Designing a minibinder against a YokE-like PH domain

The surface covered by this binder combined a helical patch of aromatic and aliphatic side chains, a neighbouring strand, and a loop bearing a tryptophan among polar residues. It belonged to a YokE-like PH domain-containing protein from Nocardia.

Target sequence: MAFRKSTIQKQLAEKLAEFAPPGEQMQLAFQAITGPSPWVDDLPYVRFAMLFVRKYYFVVLTNTSVVIVEANKWSGRPASLVCAEHFSTAVFTEMKINPLWSKVYYRMPHTGAPERLNVHRRWREELDALVSRLPQLANLAA

Starting minibinder, 94 residues: DESMRRFEEMMERFMEAFQRRFAERLRSGASGPMSPEDVEEFQEELKKIMRQFASMLLREGDEEYSESARFIMERFRAMYRFFKSMMEALRRRA

Structure prediction before any mutation:
Amino acid sequence: MAFRKSTIQKQLAEKLAEFAPPGEQMQLAFQAITGPSPWVDDLPYVRFAMLFVRKYYFVVLTNTSVVIVEANKWSGRPASLVCAEHFSTAVFTEMKINPLWSKVYYRMPHTGAPERLNVHRRWREELDALVSRLPQLANLAA
Amino acid sequence: DESMRRFEEMMERFMEAFQRRFAERLRSGASGPMSPEDVEEFQEELKKIMRQFASMLLREGDEEYSESARFIMERFRAMYRFFKSMMEALRRRA
Repeated sequence: MAFRKSTIQKQLAEKLAEFAPPGEQMQLAFQAITGPSPWVDDLPYVRFAMLFVRKYYFVVLTNTSVVIVEANKWSGRPASLVCAEHFSTAVFTEMKINPLWSKVYYRMPHTGAPERLNVHRRWREELDALVSRLPQLANLAA
Repeated sequence: DESMRRFEEMMERFMEAFQRRFAERLRSGASGPMSPEDVEEFQEELKKIMRQFASMLLREGDEEYSESARFIMERFRAMYRFFKSMMEALRRRA
């Protein structure tokens, strides 16, 4: 089981305050896991290998931007800023909402490449809110 | 805080040591991922880290650490199952 959302929101707000200009406000956040579907993690060797490969991100929407914060893979706490991108340039290339693990492909601005982000049902409310706030996603989620 | 950061660092060093050992076996052309001695060494090191984490929880005991513990225990379980499976496979070879 994961952290309470209120704990995550506090930790993210503190982390963002280290980097964000004054006036930036976090409006929503959810956790995402990179790499192939989490369903493959049921096998012991695969799960162990994924400890090396998967990154754990928080996807944060502020009043102006999409912000990616990397979590420490051992503790789950927000650790470092990966990238921030204004809504006007943010690109999502694919999204599918599923009963347990949804997938979102977000083009990471620092690499220019789409990253597969797996989002657990626990964060469905936040994922739905993201879709409502970014019109480009409404067509992808259909 | 500082205690959780120290735990995070111990886990990173553990995984780096594992990665180095695995890479050395690949370069040397050894069959199999690790020797029985390697597996025992990593099992003992993992137990030490788990005991240190448990001591940290008892000493500091706040709600934030309690919430992190669940996330951390999933990681420990994954590693424990991996090493257990590996040791069983090595015993069948012996």

The binder laid its first and third helices against the target, covering the patch from Tyr45 to Phe52, the strand residue Tyr56 and the loop from Asn72 to Arg77. All structures and binding outcomes here were computed, not measured. Each round made one or more swaps in the baseline, the best design so far.

Round 1. With serine in place of Arg75 and asparagine in place of Phe82, both in helix 3, the binder was predicted to bind far less tightly. Arg75 had lain against the target's Leu51, Tyr56 and Trp74, hydrogen bonding to Tyr56 and the backbone of Lys73. Phe82 had met the target's Tyr45 and Phe48. The variant could not be placed reliably, and either shortened side chain might have been responsible.

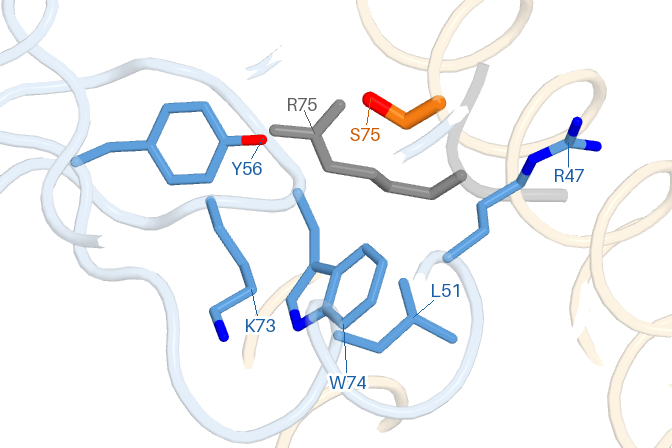
Serine in place of Arg75 near the target's Leu51, Tyr56, Lys73 and Trp74, with the old side chain gray, the new one orange and target residues blue. Throughout, dashed lines are the polar contacts of just the one model drawn; the text follows the consensus of the predictions, so the two can differ.

Round 2. As for leucine in place of Arg75 alone, the binder ended up binding far worse in the prediction, with no dependable pose. Leucine offered a greasy surface but lacked arginine's reach, charge and hydrogen-bonding tip. Hydrophobic bulk alone apparently did not suit this site. The starting design remained the baseline.

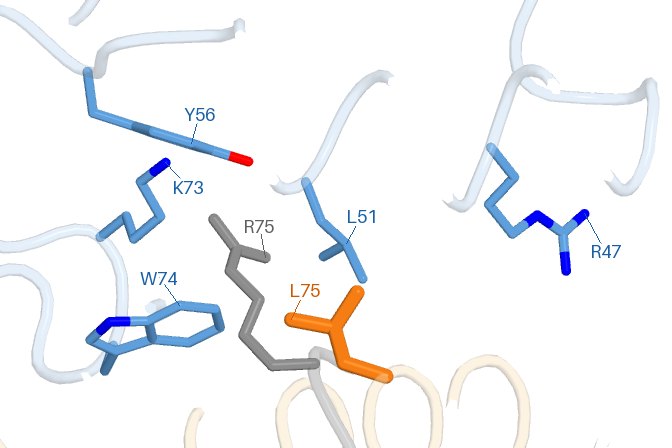
Leucine in place of Arg75, with the target's Leu51, Tyr56, Lys73 and Trp74.

Round 3. This variant had lysine in place of Asp1, lysine in place of Glu64 and tyrosine in place of Phe82. The computed verdict was a large loss. Asp1 had grazed the target's Arg77, and Glu64 had hydrogen bonded to the target's Gln11. No trustworthy complex emerged. Reversing charges near a basic surface, or adding a hydroxyl at an aromatic contact, could each have cost something.

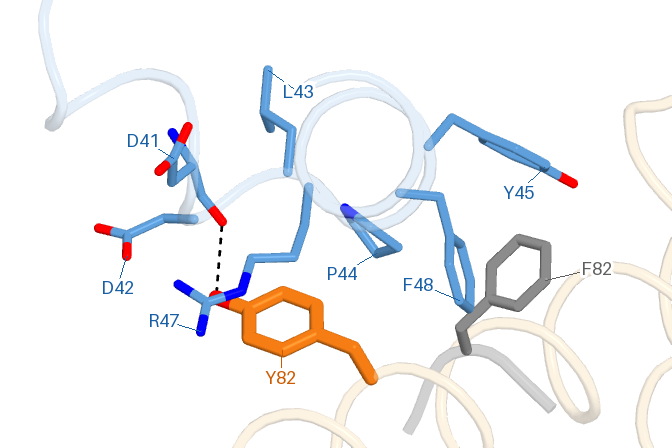
Tyrosine in place of Phe82, near the target's Tyr45, Arg47 and Phe48.

Round 4. Benchmarked against the baseline, the variant with glutamine in place of Met86 ranked about equally for predicted binding. Both side chains only brushed the target's Tyr45 from late in helix 3, which probably explained why polarity mattered little. The swap was not kept.

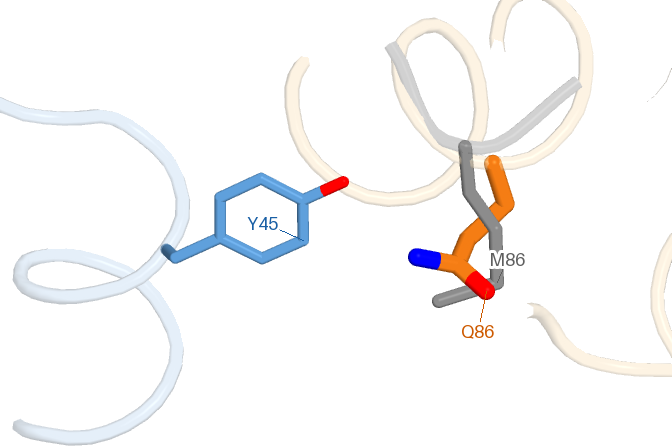
Glutamine in place of Met86, beside the target's Tyr45.

Round 5. The variant with aspartate in place of Glu64 was modelled as neither a stronger nor a weaker binder. The shorter acid gave up the hydrogen bond to the target's Gln11 and made only glancing contact with its Thr7. That bond therefore seemed dispensable, and the baseline stood.

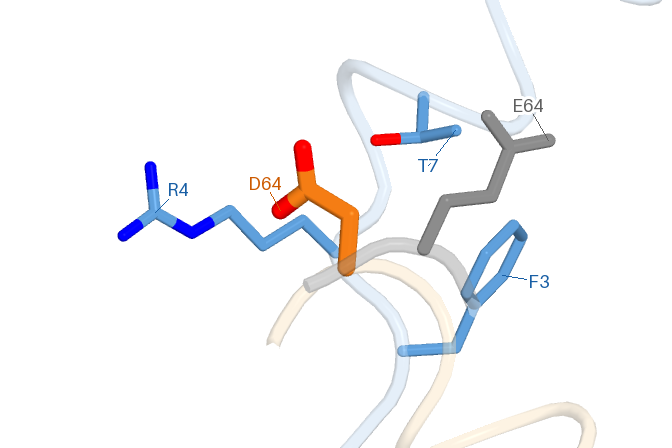
Aspartate in place of Glu64 near the target's Phe3, Arg4 and Thr7, with the old binder laid onto the new pose.

Round 6. Tryptophan in place of Glu8, with leucine in place of Arg70, sharply lowered predicted affinity. From helix 1, Glu8 had touched the target's Asn72, hydrogen bonded to its Ser75 and formed a salt bridge with its Arg77. Arg70 had rested on the target's Met1. No convincing pose was found. Losing an acid so well matched to the loop was a plausible cause, though the swaps were not separated.

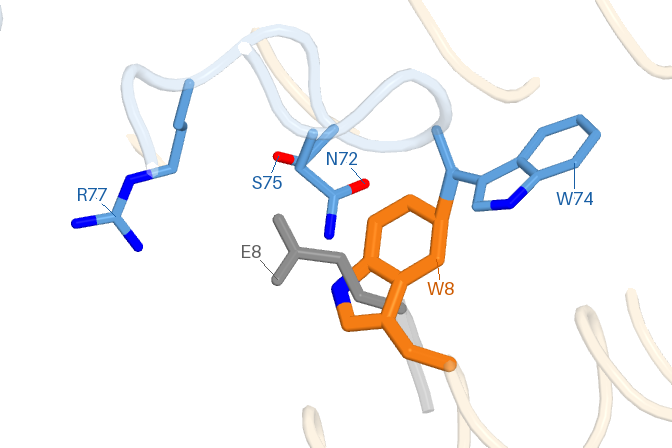
Tryptophan in place of Glu8, with the target's Asn72, Trp74, Ser75 and Arg77.

Round 7. Given glutamine in place of Met15, leucine in place of Glu64 and glutamate in place of Phe71, the binder was expected to bind less tightly. Met15 had covered the target's Phe52 and Trp74, while Phe71 had spanned its Tyr56 and Trp74 through Gly76. The variant's position was uncertain. Making these nonpolar contacts polar may have hurt, but a contribution from Leu64 could not be excluded.

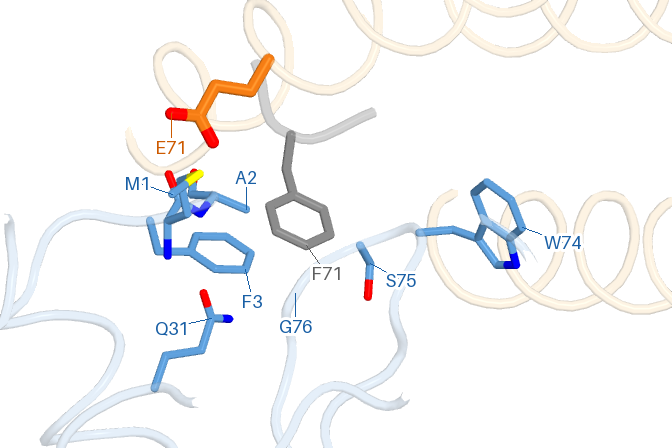
Glutamate in place of Phe71, near the target's Gln31, Trp74, Ser75 and Gly76.

Round 8. Proline in place of Phe82 left the binder binding worse by prediction, without a reliable pose. The ring that had met the target's Tyr45 and Phe48 was gone, and proline, lacking a backbone amide hydrogen, may also have disturbed helix 3. The starting design was still the baseline.

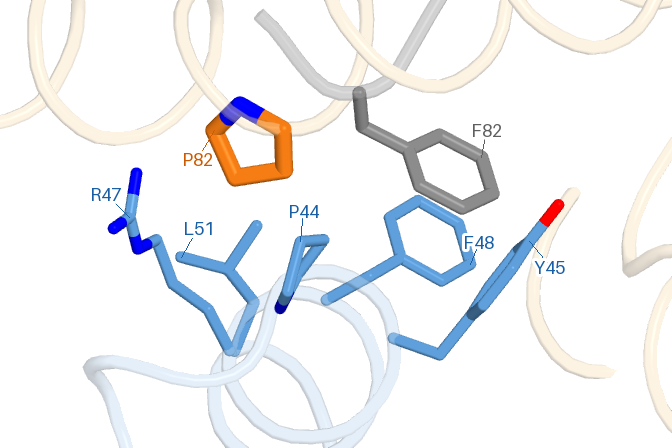
Proline in place of Phe82, near the target's Tyr45, Arg47 and Phe48.

Round 9. For aspartate in place of Arg5, the computed verdict was a gain. Arg5, in helix 1, had sat at the fringe of the target's Arg77, whereas aspartate formed a salt bridge with it. Trading a like charge for an opposite one probably explained the improvement. Elsewhere, binder Phe7 reached the target's Trp74, and binder Glu67 touched the target's Ile8 and paired with its Arg122. This design became the baseline.

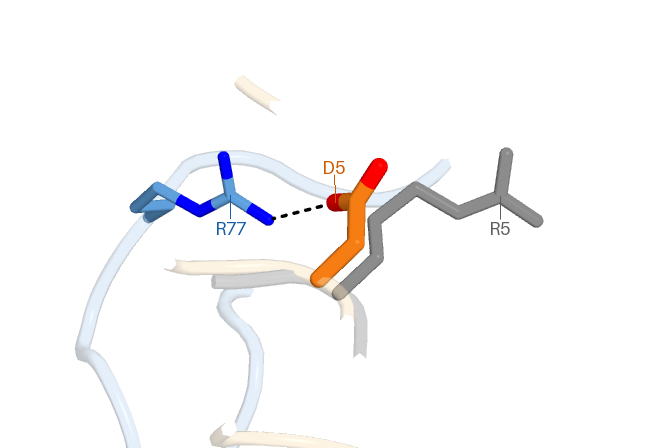
Aspartate in place of Arg5, beside the target's Arg77.

Round 10. Against the new baseline, the variant with glutamine in place of Met11 and methionine in place of Glu12 ranked far lower for predicted binding. Both original residues had pressed against the target's Trp74, and Glu12 had also hydrogen bonded to it. The complex could not be modelled with confidence. The indole probably favored the original arrangement of nonpolar cover and hydrogen-bond acceptor.

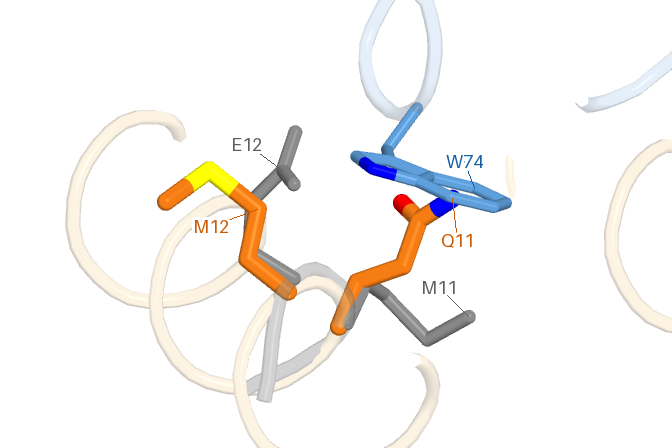
Glutamine in place of Met11 and methionine in place of Glu12 around the target's Trp74, with the variant laid onto the earlier pose.

Round 11. The variant with aspartate in place of Glu41 was predicted to be about as strong a binder as the baseline. Neither acid, sitting in helix 2, made lasting contact with the target, so there was little for the swap to alter. It was set aside.

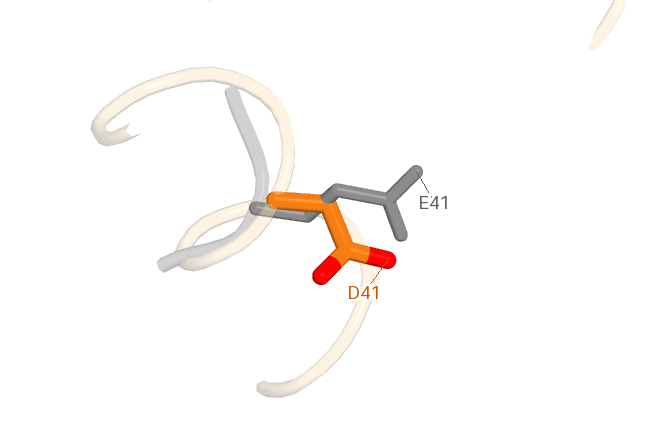
Aspartate in place of Glu41, with no target residue close enough to be drawn.

Round 12. Glycine in place of Ser68 kept predicted affinity near baseline. In helix 3, serine had hydrogen bonded to the backbone of the target's Ser75, while glycine merely skimmed its Ala2. The pose shifted, parting binder Glu12 from the target's Trp74 and binder Met15 from its Phe48. The contacts did not explain why these losses cost so little. Serine stayed.

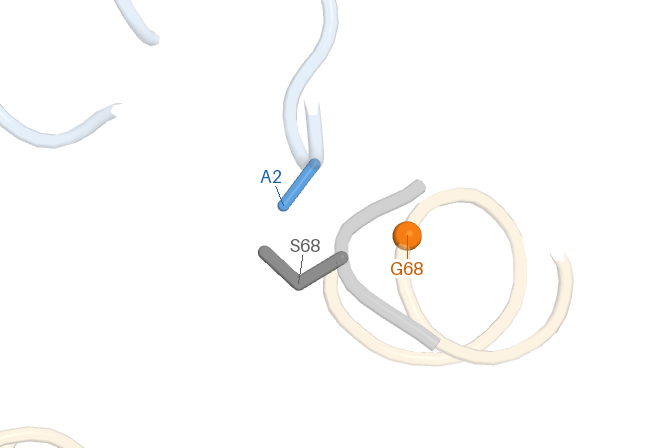
Glycine in place of Ser68 near the target's Ala2, with the old binder laid onto the new pose.

Round 13. With lysine in place of Arg75 and isoleucine in place of Ala78, the binder was predicted to bind more tightly. Lysine preserved the contacts with the target's Tyr56 and Trp74, including the hydrogen bond to Tyr56, and added Leu51, though the bond to the Lys73 backbone lapsed. Unlike leucine, it remained long and positively charged. Alanine had reached only the target's Arg47, whereas isoleucine also met Phe48 and Leu51. Fuller packing may have helped, but neither swap was tested alone. Both entered the baseline.

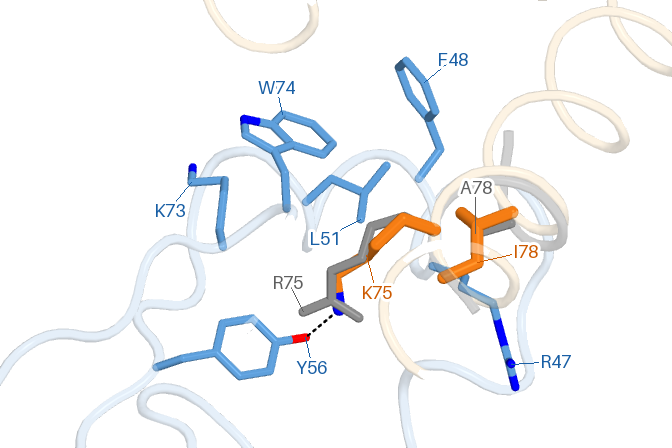
Lysine in place of Arg75 and isoleucine in place of Ala78, with the target's Arg47, Phe48, Leu51, Tyr56 and Trp74.

Round 14. As for proline in place of Glu63 and leucine in place of Ile78, modelled binding ended up worse. Proline gave up a salt bridge with the target's Arg4, although binder Glu67 gained one. Leucine touched the same target residues as isoleucine. Hydrogen bonds from binder Glu12 and Ser68 to the target's loop also vanished, suggesting a change in seating that either swap could have caused. Neither was kept.

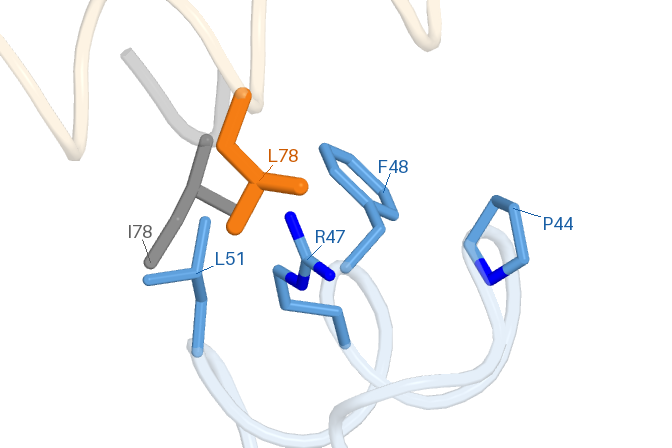
Leucine in place of Ile78, near the target's Arg47, Phe48 and Leu51.

Round 15. This variant carried tyrosine in place of Met4, histidine in place of Glu8 and leucine in place of Met15. The predicted verdict was a large loss, with no credible pose. Met4 had lain on the target's Ser75 and Arg77, and Met15 on its Phe48, Phe52 and Trp74. As in round 6, the salt-bridging Glu8 was removed, but replacing the flexible methionines might also have spoiled the fit.

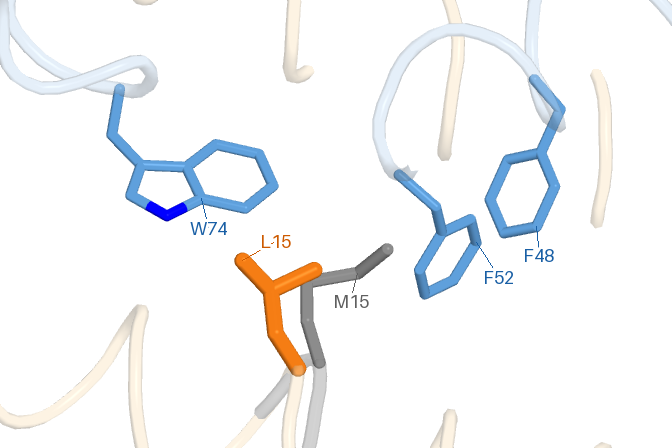
Leucine in place of Met15 near the target's Phe48, Phe52 and Trp74, with the variant laid onto the earlier pose.

Round 16. The variant with lysine in place of Gln19, methionine in place of Ile72 and isoleucine in place of Met79 ranked far above the baseline for predicted binding. Lys19 kept glutamine's contact with the target's Phe52. Ile72 had touched the target's Ser75, whereas Met72 lay against Trp74 and made a hydrogen bond to it, backbone to backbone. Ile79 retained the target's Phe48 and Trp74 and added Leu51. Binder Met15 also reached Leu51, while Lys75 lost its hydrogen bond to the target's Tyr56. Closer nonpolar packing was a likely explanation, though no single swap could be credited. All were carried forward.

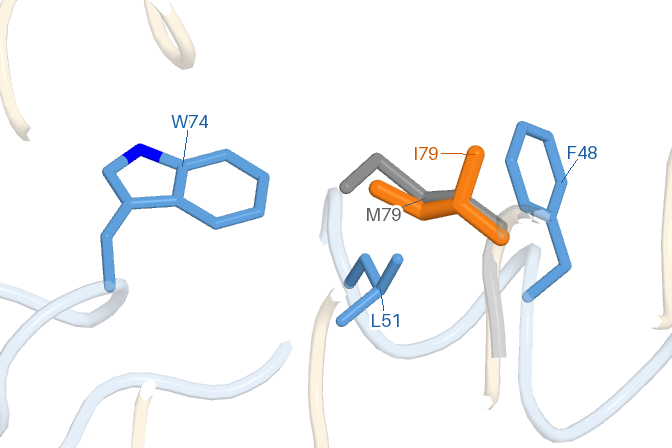
Isoleucine in place of Met79, with the target's Phe48, Leu51 and Trp74.

Round 17. The variant with serine in place of Asp1, alanine in place of Val39 and alanine in place of Leu58 was modelled as neither stronger nor weaker. Serine surrendered Asp1's salt bridge and backbone hydrogen bond with the target's Arg77, perhaps tolerably because binder Asp5 and Glu8 remained. The helix 2 positions had no persistent target contact before or after. The baseline was unchanged.

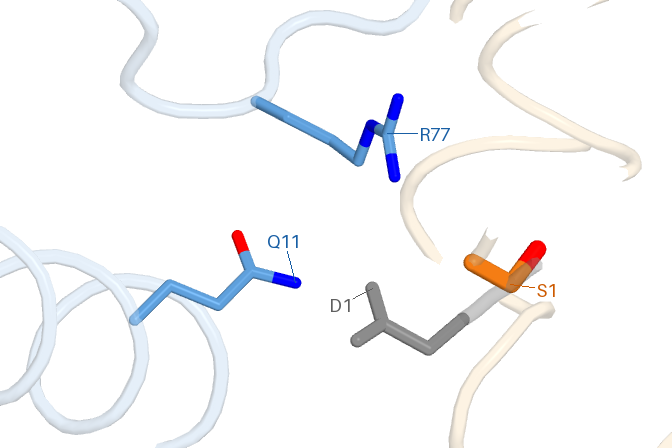
Serine in place of Asp1, with the target's Gln11 and Arg77.

The best design was that of round 16, with a confidently modelled interface and far better predicted binding than the start. Its new residues were Asp5, Lys19, Met72, Lys75, Ile78 and Ile79.

Final sequence: DESMDRFEEMMERFMEAFKRRFAERLRSGASGPMSPEDVEEFQEELKKIMRQFASMLLREGDEEYSESARFMMEKFRIIYRFFKSMMEALRRRA

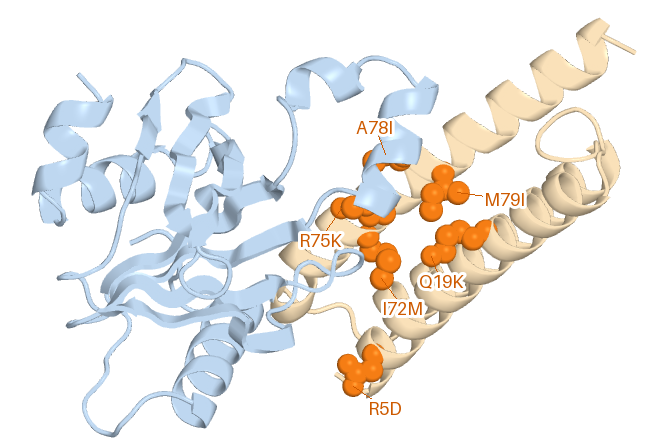
The final complex, with the target pale blue, the binder pale orange and side chains differing from the start as orange spheres.

The predictions favored nonpolar cover for the target's Tyr45, Phe48, Leu51, Phe52 and Trp74, supplied by binder Met11, Met15, Phe18, Phe71, Met72, Ile78, Ile79 and Phe82. Around that core, they favored acids at binder positions 5 and 8 facing the target's Arg77, and a hydrogen-bond acceptor at 12 for its Trp74. Binder position 75 suited a long, basic side chain able to lie along the target's Tyr56 and reach its Lys73 backbone. Binder positions 41 and 86 tolerated the swaps tried, as did 64 when it stayed acidic.

The clearest things to avoid in the binder were leucine at 75, proline at 82 and arginine at 5. On evidence from combined swaps only, the predictions also disfavored removing the acid at 8 or 12, or putting polar side chains where the binder covered the target's aromatic rings.